# Substitutions in a nanobody designed against a TusA family sulfurtransferase

The target is a sulfurtransferase TusA family protein from Alphaproteobacteria.

Target sequence: METLDVRGLKCPLPVLKANKALRGMAPGAELLVLATDPAAEKDFPAFAEETGHGLVSLAKEDEVLRVVLRRREG

Starting nanobody (VHH), numbered sequentially along the chain: QVQLQESGGGLVQPGSSLRLSCAASGFDLSKMIAHWVRQAPGKGPEWVSSILRKGGEKNYATSVKGRFSISRDNPSKTLYLQMNSLRPEDSAVYYCAAFGFRKEGDDYDIDFYRGQGTQVTVSS

Co-folded model of the target and the binder:
């Protein structure tokens, strides 16, 4: 599983970098995103819904948001 | 021409209210995620609030929840932040920002826009 570390980055950078990473991944592959921007907690579900990528999980541990996204089929 | 322009800032006393506006031109704000972000002197940017595109779900930082209200008027392409019970620690430059997703072939591009900010000062 590929990991994208965007801790410390602020809106819109976490979503921009996740989008770029997913473009380079095969359909069905999963990306772990690590973020600290509070906006990311809502930005990533919206991003997944809008683009069709899967939102596999979203959890916050020790003030770090851990998002697992699945590259959309198609 | 794509622009966001904030207005409505000013100098007020603690306990006062202000309403910030952010006018969008050259794009459809209703199709974007919109944010308010603030930056106080000597501090980094702090996310304040978001309003999601579909359904209009609204989210707030814990420091402002219950006091601030985000809203959007889609026909006028305007984003608002109603700020009640203002405190000195709310003093900052407030920026509106928006981003949306545009399909390009098999991929998505992200469009992002931010205004120049409006100053809010809360002081006795």
């Amino acid at each position: 599983m590929e990991t994208l570390d965007v801790r410390g980055l602020k809106c819109p950078l976490p979503v921009l970098k996740a989008n770029k990473a997913l473009r380079g991944m095969a359909p069905g592959a999963e990306l772990l995103v690590l973020a600290t921007d509070p906006a990311a907690e809502k930005d990533f579900p919206a991003f997944a819904e809008e683009t069709g990528h899967g939102l596999v999980s979203l959890a916050k541990e020790d003030e770090v948001l851990r998002v697992v996204l699945r590259r959309r089929e198609g | 021409q794509v622009q966001l322009q904030e207005s409505g800032g000013g100098l007020v006393q603690p306990g006062s209210s202000l309403r910030l506006s952010c006018a969008a031109s050259g794009f459809d704000l209703s199709k974007m995620i919109a944010h308010w972000v603030r930056q106080a002197p000597g501090k980094g940017p702090e996310w304040v609030s978001s309003i999601l595109r579909k359904g209009g779900e609204k989210n707030y930082a814990t420091s402002v929840k219950g006091r601030f209200s985000i809203s959007r008027d889609n026909p006028s392409k305007t984003l608002y932040l109603q700020m009640n019970s203002l405190r000195p620690e709310d003093s900052a430059v407030y920026y509106c920002a928006a981003f949306g997703f545009r399909k390009e072939g098999d991929d998505y591009d992200i469009d992002f826009y931010r205004g120049q900010g409006t100053q809010v000062t809360v002081s006795s």

All structures and binding effects described here are computed, and none has been tested by experiment.

## 1. L52G

L52G leaves predicted affinity about the same. Leu52, in the binder's CDR2, only grazes target Lys42 and Ala46, and glycine keeps a marginal contact with Lys42. Nearby contacts rearrange, with binder Ile33 and Ser50 meeting that lysine in place of Asn59. The leucine side chain appears to contribute little here, and the starting design remains the reference.

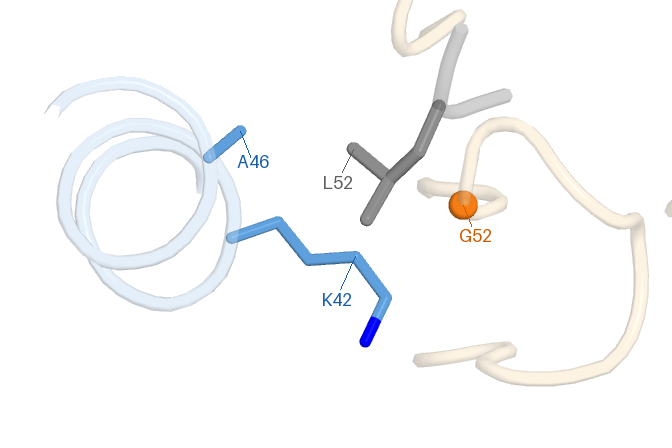
L52G beside target Lys42 and Ala46, with the old side chain in gray, the new one in orange and target residues in blue. Each close-up shows one of several predicted models, with close polar atoms joined by dashes; the text goes by what most predictions agree on, which may be fewer bonds.

## 2. R53A

The CDR2 substitution R53A is predicted to improve binding. Binder Arg53 lies against target Glu50 and forms a salt bridge with it, whereas alanine makes no persistent contact. The neighboring binder Lys54 takes over the bridge, so the charge pairing may survive without the cost of ordering a long arginine side chain. This candidate becomes the reference.

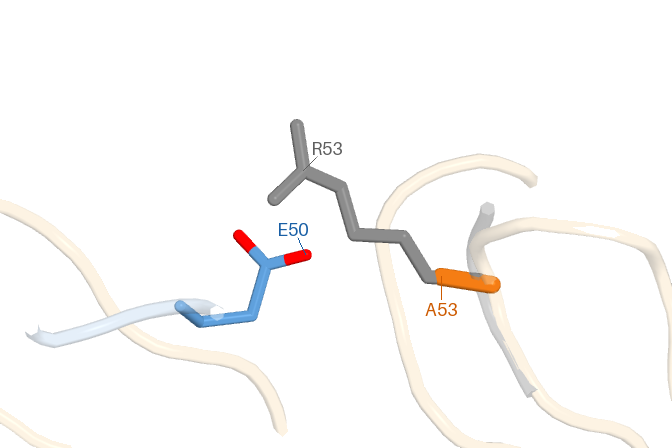
R53A shown with target Glu50.

## 3. F101Y/I110V

Predicted affinity decreases with the CDR3 pair F101Y/I110V. Tyr101 keeps the phenylalanine's contacts with target Phe47, Glu50 and Thr51, while Val110 retains target Leu16 and Asn19 and adds Phe47. Both positions lose target Val15, and the bridge from binder Lys54 to Glu50 disappears. Poorer coverage of a nonpolar patch could explain the loss, but this candidate cannot separate the two substitutions. The reference is unchanged.

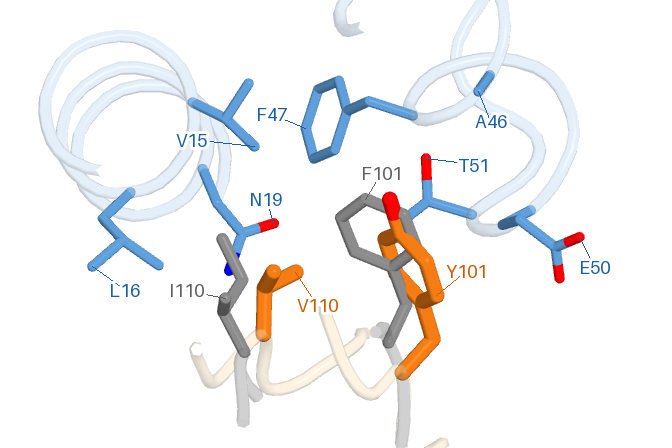
F101Y/I110V among target Val15, Leu16, Asn19, Phe47, Glu50 and Thr51.

## 4. D109S

D109S, in CDR3, is expected to have little effect on affinity. Serine gives up the aspartate's salt bridge with target Arg23, and the backbone hydrogen bond between binder Tyr108 and that arginine also goes. The charge pair seems to offer little net benefit, as is common where water competes for both partners. The reference keeps Asp109.

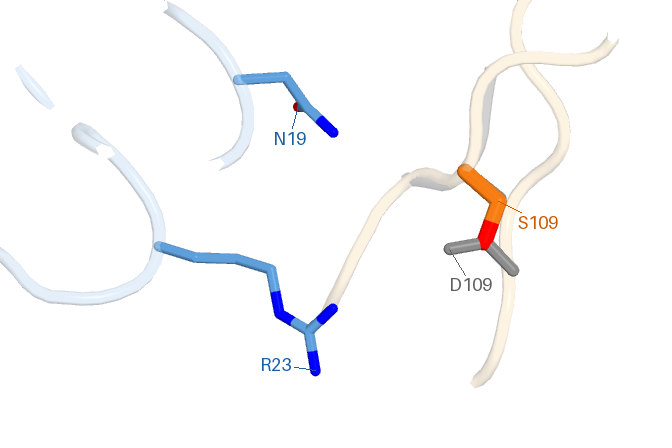
D109S near target Asn19 and Arg23.

## 5. I33H/I110W

Combining I33H in CDR1 with I110W in CDR3 produces a large predicted loss. In the reference, Ile33 contacts target Ala46, and Ile110 rests on the target helix bearing Val15, Leu16 and Asn19. The candidate cannot be placed reliably on the target, so its contacts are unknown. A more polar histidine or a bulky indole may fit these aliphatic sites poorly, and neither is retained.

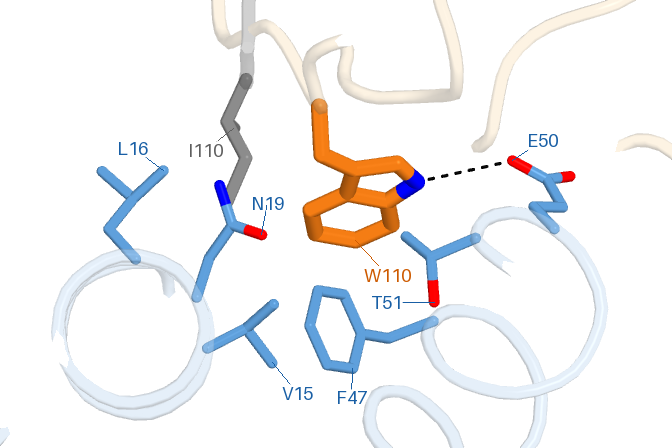
I110W with target Val15, Leu16, Asn19, Phe47, Glu50 and Thr51.

## 6. E57I/F99L

E57I/F99L is predicted to stabilize the complex. In CDR2, Ile57 replaces a salt bridge to target Lys42 with packing against the same residue, whose long hydrocarbon stem can accept a nonpolar partner. In CDR3, Leu99 keeps contact with target Cys11 and Asp43 and exchanges Val15 for Pro12. Binder Ser50 also reaches Lys42, and binder His35 shifts from target Cys11 to Ala39.

Closer packing may outweigh the lost charge pairs, which include binder Lys54 with target Glu50, although the share of each substitution is unresolved. Both join R53A in the reference.

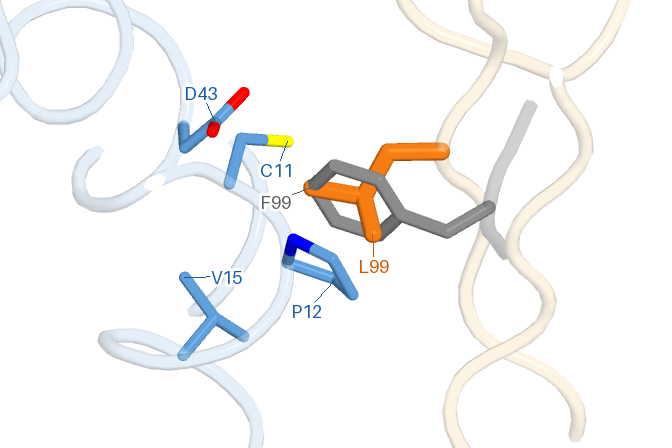
F99L beside target Cys11, Pro12, Val15 and Asp43.

## 7. L52V/Y108D

With L52V/Y108D, predicted affinity decreases sharply. Binder Tyr108, in CDR3, ordinarily lies against target Glu50, Thr51 and Arg72, hydrogen-bonds to the Glu50 backbone, and uses its own backbone to bond with target Asn19 and Arg23. Aspartate sustains none of this, and Val52 loses the leucine's contact with target Lys42. Since glycine is tolerated at position 52 in the starting design, removal of the tyrosine is the likelier cause, though the pair does not prove it. The candidate is set aside.

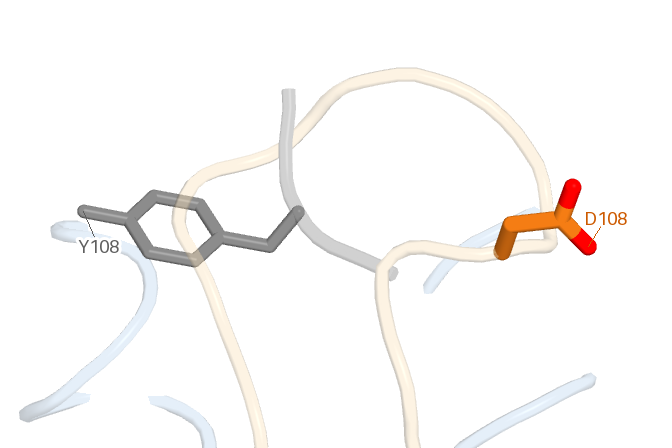
Y108D with the old binder superimposed on the new pose, where no target residue is near enough to be drawn.

## 8. L99Y

L99Y is expected to reduce affinity substantially. Tyr99 retains the contacts with target Cys11, Pro12 and Asp43, adds Val15 and forms a hydrogen bond to Asp43. Elsewhere, however, binder His35, Ser50 and Phe101 lose their packing with target Ala39, Lys42 and Ala46, respectively. Earlier references accommodate phenylalanine here, so the difficulty may be fitting and burying the added hydroxyl, which a new hydrogen bond need not repay. Leu99 stays.

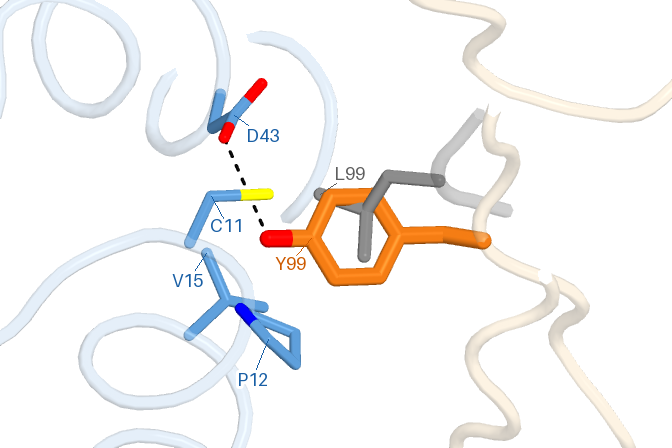
L99Y with target Cys11, Pro12, Val15 and Asp43.

## 9. I33Y/L52W

The pair I33Y/L52W is predicted to impair binding severely. Tyr33 keeps the isoleucine's contacts with target Asp43 and Ala46 and adds a hydrogen bond to Asp43, while Trp52 leaves target Lys42 for target Pro45, Ala46 and Glu49. Binder His35 loses both its own hydrogen bond to Asp43 and its contact with target Ala39. The larger rings may gain their contacts by displacing a more favorable arrangement, and the reference stands.

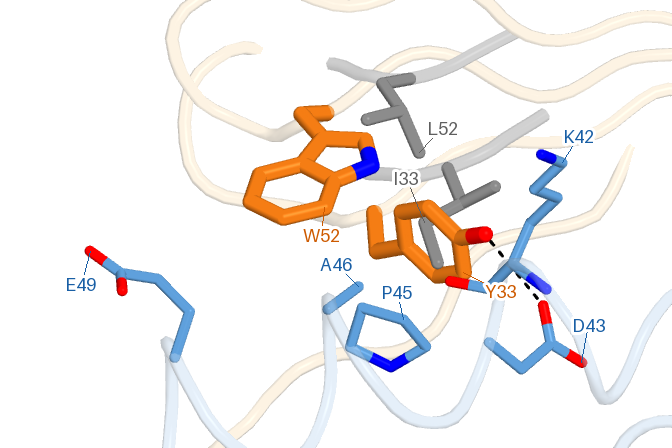
I33Y/L52W alongside target Lys42, Asp43, Pro45, Ala46 and Glu49.

## 10. Y108L

A large predicted loss follows from Y108L alone. Leucine preserves the backbone hydrogen bond to target Arg23 but loses the bonds to target Asn19 and Glu50, along with the packing against Glu50, Thr51 and Arg72. Taken with the aspartate candidate, this suggests that the site depends on the reach of an aromatic ring tipped with a hydroxyl, which hydrophobicity alone cannot replace. Tyr108 is kept.

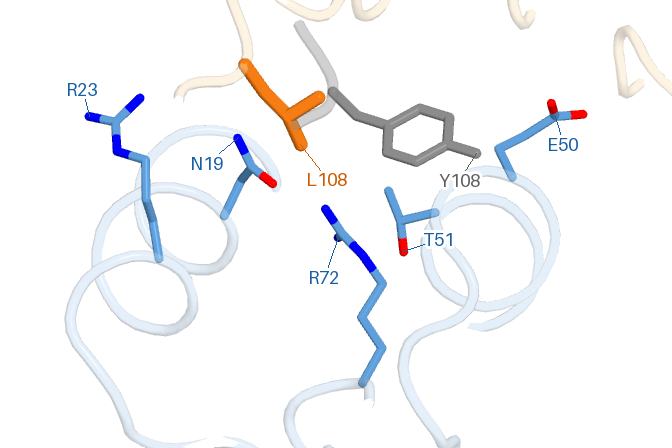
Y108L near target Asn19, Arg23, Glu50, Thr51 and Arg72.

## 11. F112I

F112I, in CDR3, is predicted to destabilize the complex markedly. Binder Phe112 covers target Cys11 and Pro12, where a loop enters a helix, and the isoleucine candidate yields no dependable binding geometry. Aromatic faces often stack well on proline, and a shorter, branched side chain may be unable to do the same job. The substitution is not adopted.

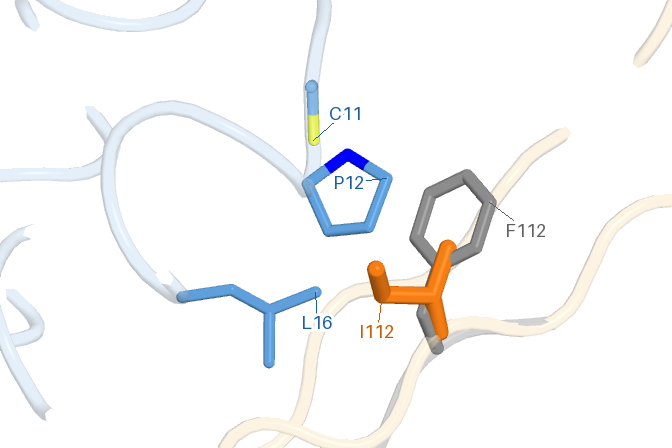
F112I, with the variant overlaid on the earlier design's pose, beside target Cys11, Pro12 and Leu16.

## 12. I33S/L52F

Predicted affinity decreases greatly for I33S/L52F. The reference uses Ile33 to contact target Asp43 and Ala46, and Leu52 to contact target Lys42. The candidate's orientation is too uncertain for new contacts to be assigned. Serine would remove nonpolar surface from this helix face and phenylalanine could crowd it, but their effects cannot be distinguished. Both are discarded.

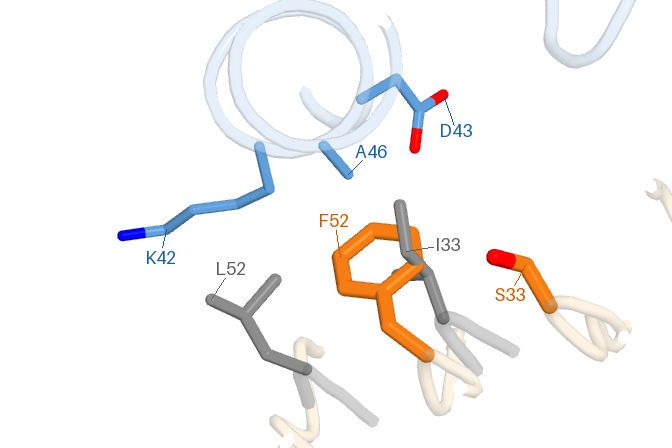
I33S/L52F with target Lys42, Asp43 and Ala46.

## 13. L99Y/I110Y

L99Y/I110Y is expected to reduce affinity strongly. It replaces the leucine facing target Cys11, Pro12 and Asp43 and the isoleucine facing target Val15, Leu16, Asn19 and Phe47, and no well-defined complex emerges. Because L99Y causes a large predicted loss by itself, the result says little about tyrosine at position 110. The reference is retained.

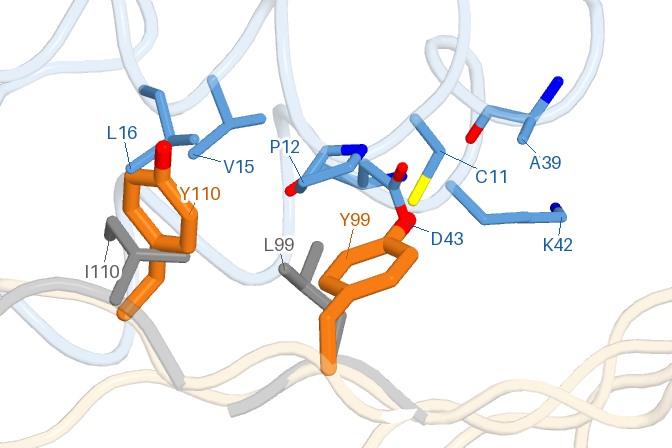
L99Y/I110Y, with the variant placed on the earlier design's pose, among target Cys11, Pro12, Val15, Leu16, Ala39, Lys42 and Asp43.

## 14. F112D

F112D brings a large predicted loss. The ring that covers target Cys11 and Pro12 gives way to a small, charged side chain, and the binder's placement becomes unreliable. As isoleucine also fares badly here, the position probably needs the size and flat shape of the ring as well as its nonpolar character. Phe112 remains in the reference.

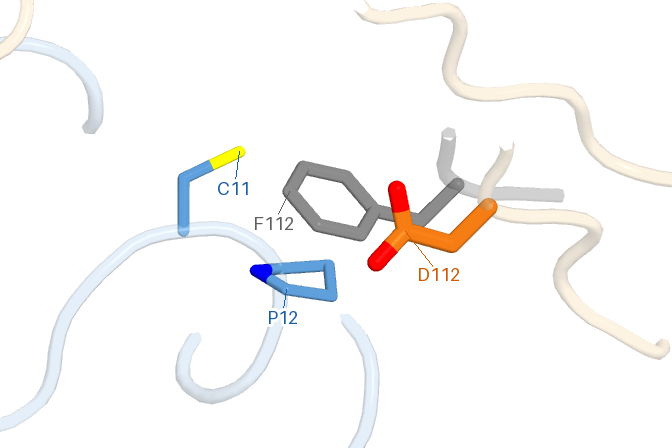
F112D next to target Cys11 and Pro12.

## 15. N59D/L99K

N59D/L99K is predicted to impair binding greatly. Binder Asn59, in CDR2, lies against target Lys42, and Leu99 contacts target Cys11, Pro12 and Asp43. Although the new charges look complementary to Lys42 and Asp43, the model gives no trustworthy arrangement to support either salt bridge. The cost of burying lysine in a partly nonpolar site is one plausible explanation, but Asp59 may also contribute. Neither is carried forward.

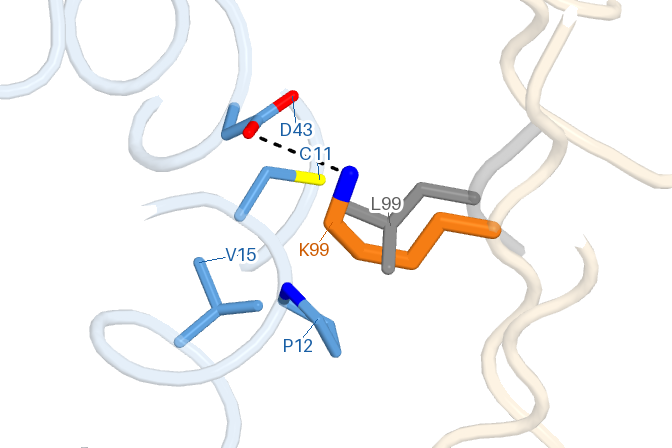
L99K with target Cys11, Pro12, Val15 and Asp43.

## 16. I110V

On its own, I110V leaves predicted affinity essentially unchanged. Valine, one carbon smaller, still meets target Leu16 and Asn19 but no longer reaches Val15 or Phe47, so those contacts appear dispensable at this position. This points toward F101Y as the source of the loss in candidate 3, although the backgrounds differ. The reference keeps Ile110.

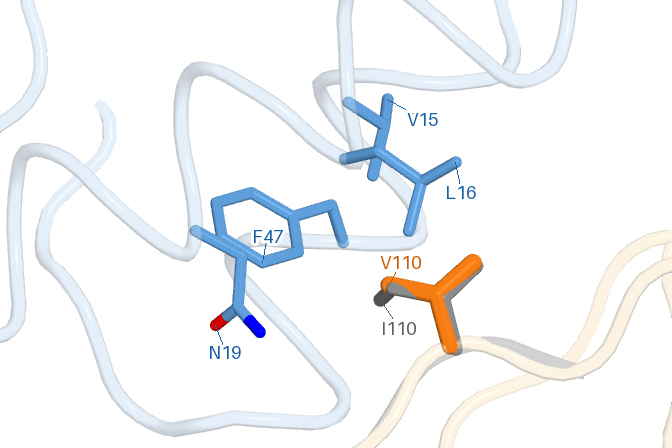
I110V beside target Val15, Leu16, Asn19 and Phe47.

## 17. I110V/D111L

The CDR3 pair I110V/D111L is expected to enhance affinity. Val110 again contacts target Leu16 and Asn19, and neither aspartate nor leucine at binder position 111 touches the target consistently. Target Arg23 changes its salt-bridge partner from binder Asp109 to Asp107.

Since I110V alone is neutral, the gain is attributable to D111L, at least alongside valine. Direct contacts do not explain it, and an effect on loop shape or local charge is only a possibility. This candidate becomes the reference.

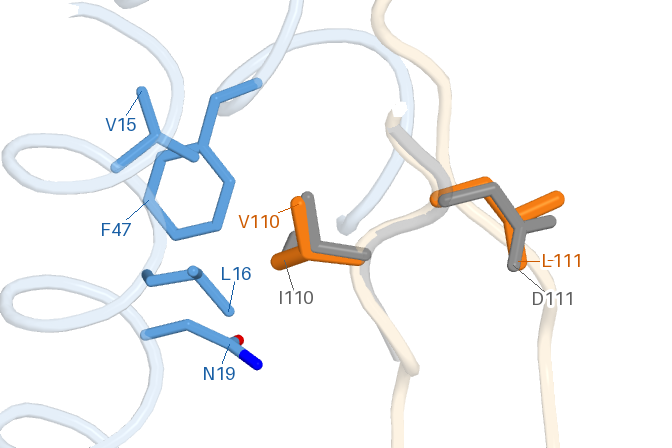
I110V/D111L with target Val15, Leu16, Asn19 and Phe47.

## Final design and interface preferences

Candidate 17 is the best design overall. It carries R53A/E57I/F99L/I110V/D111L and shows a large predicted gain over the starting nanobody, with a confidently modeled interface.

Final sequence: QVQLQESGGGLVQPGSSLRLSCAASGFDLSKMIAHWVRQAPGKGPEWVSSILAKGGIKNYATSVKGRFSISRDNPSKTLYLQMNSLRPEDSAVYYCAALGFRKEGDDYDVLFYRGQGTQVTVSS

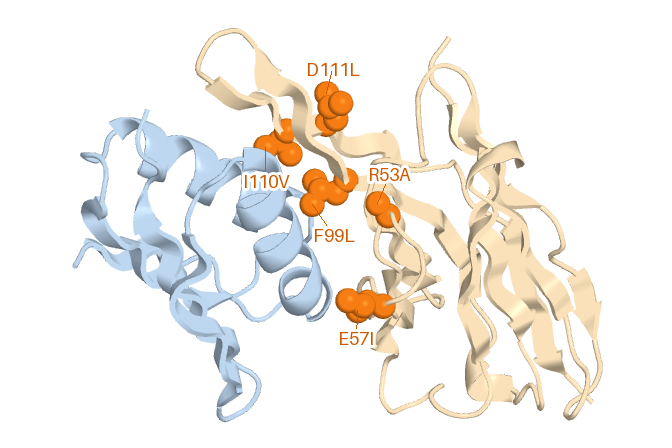
The whole final complex, with the target in pale blue, the binder in pale orange and side chains that differ from the start as orange spheres.

The predictions favor a binder whose CDR3 presents specific aromatic side chains. The clearest cases are Tyr108, against target Glu50, Thr51 and Arg72, and Phe112, over target Cys11 and Pro12. Phe101, facing target Val15, Phe47 and Glu50, has less direct support. Moderately sized nonpolar residues fill out this surface, with leucine at binder position 99 and either valine or isoleucine at 110.

Along the target helix from Pro38 to Ala46, the favored designs retain binder Ile33, framework Trp47 and the hydrogen bond from His35 to target Asp43. They surround target Lys42 with packing from binder Ser50, Ile57 and Asn59. The salt bridges made by binder positions 53, 57 and 109 appear expendable, and leucine is preferred to aspartate at 111 despite lacking a steady target contact.

The predictions disfavor replacing the rings at binder positions 108 and 112 with aliphatic or acidic side chains, or placing tyrosine at 99. Paired substitutions also argue, less conclusively, against replacing Ile33, adding a hydroxyl at 101, putting large rings at 52 or 110, and introducing charges at 59 and 99. On this target, preserving the fit of the existing packing is expected to matter more than adding hydrogen bonds or complementary charges.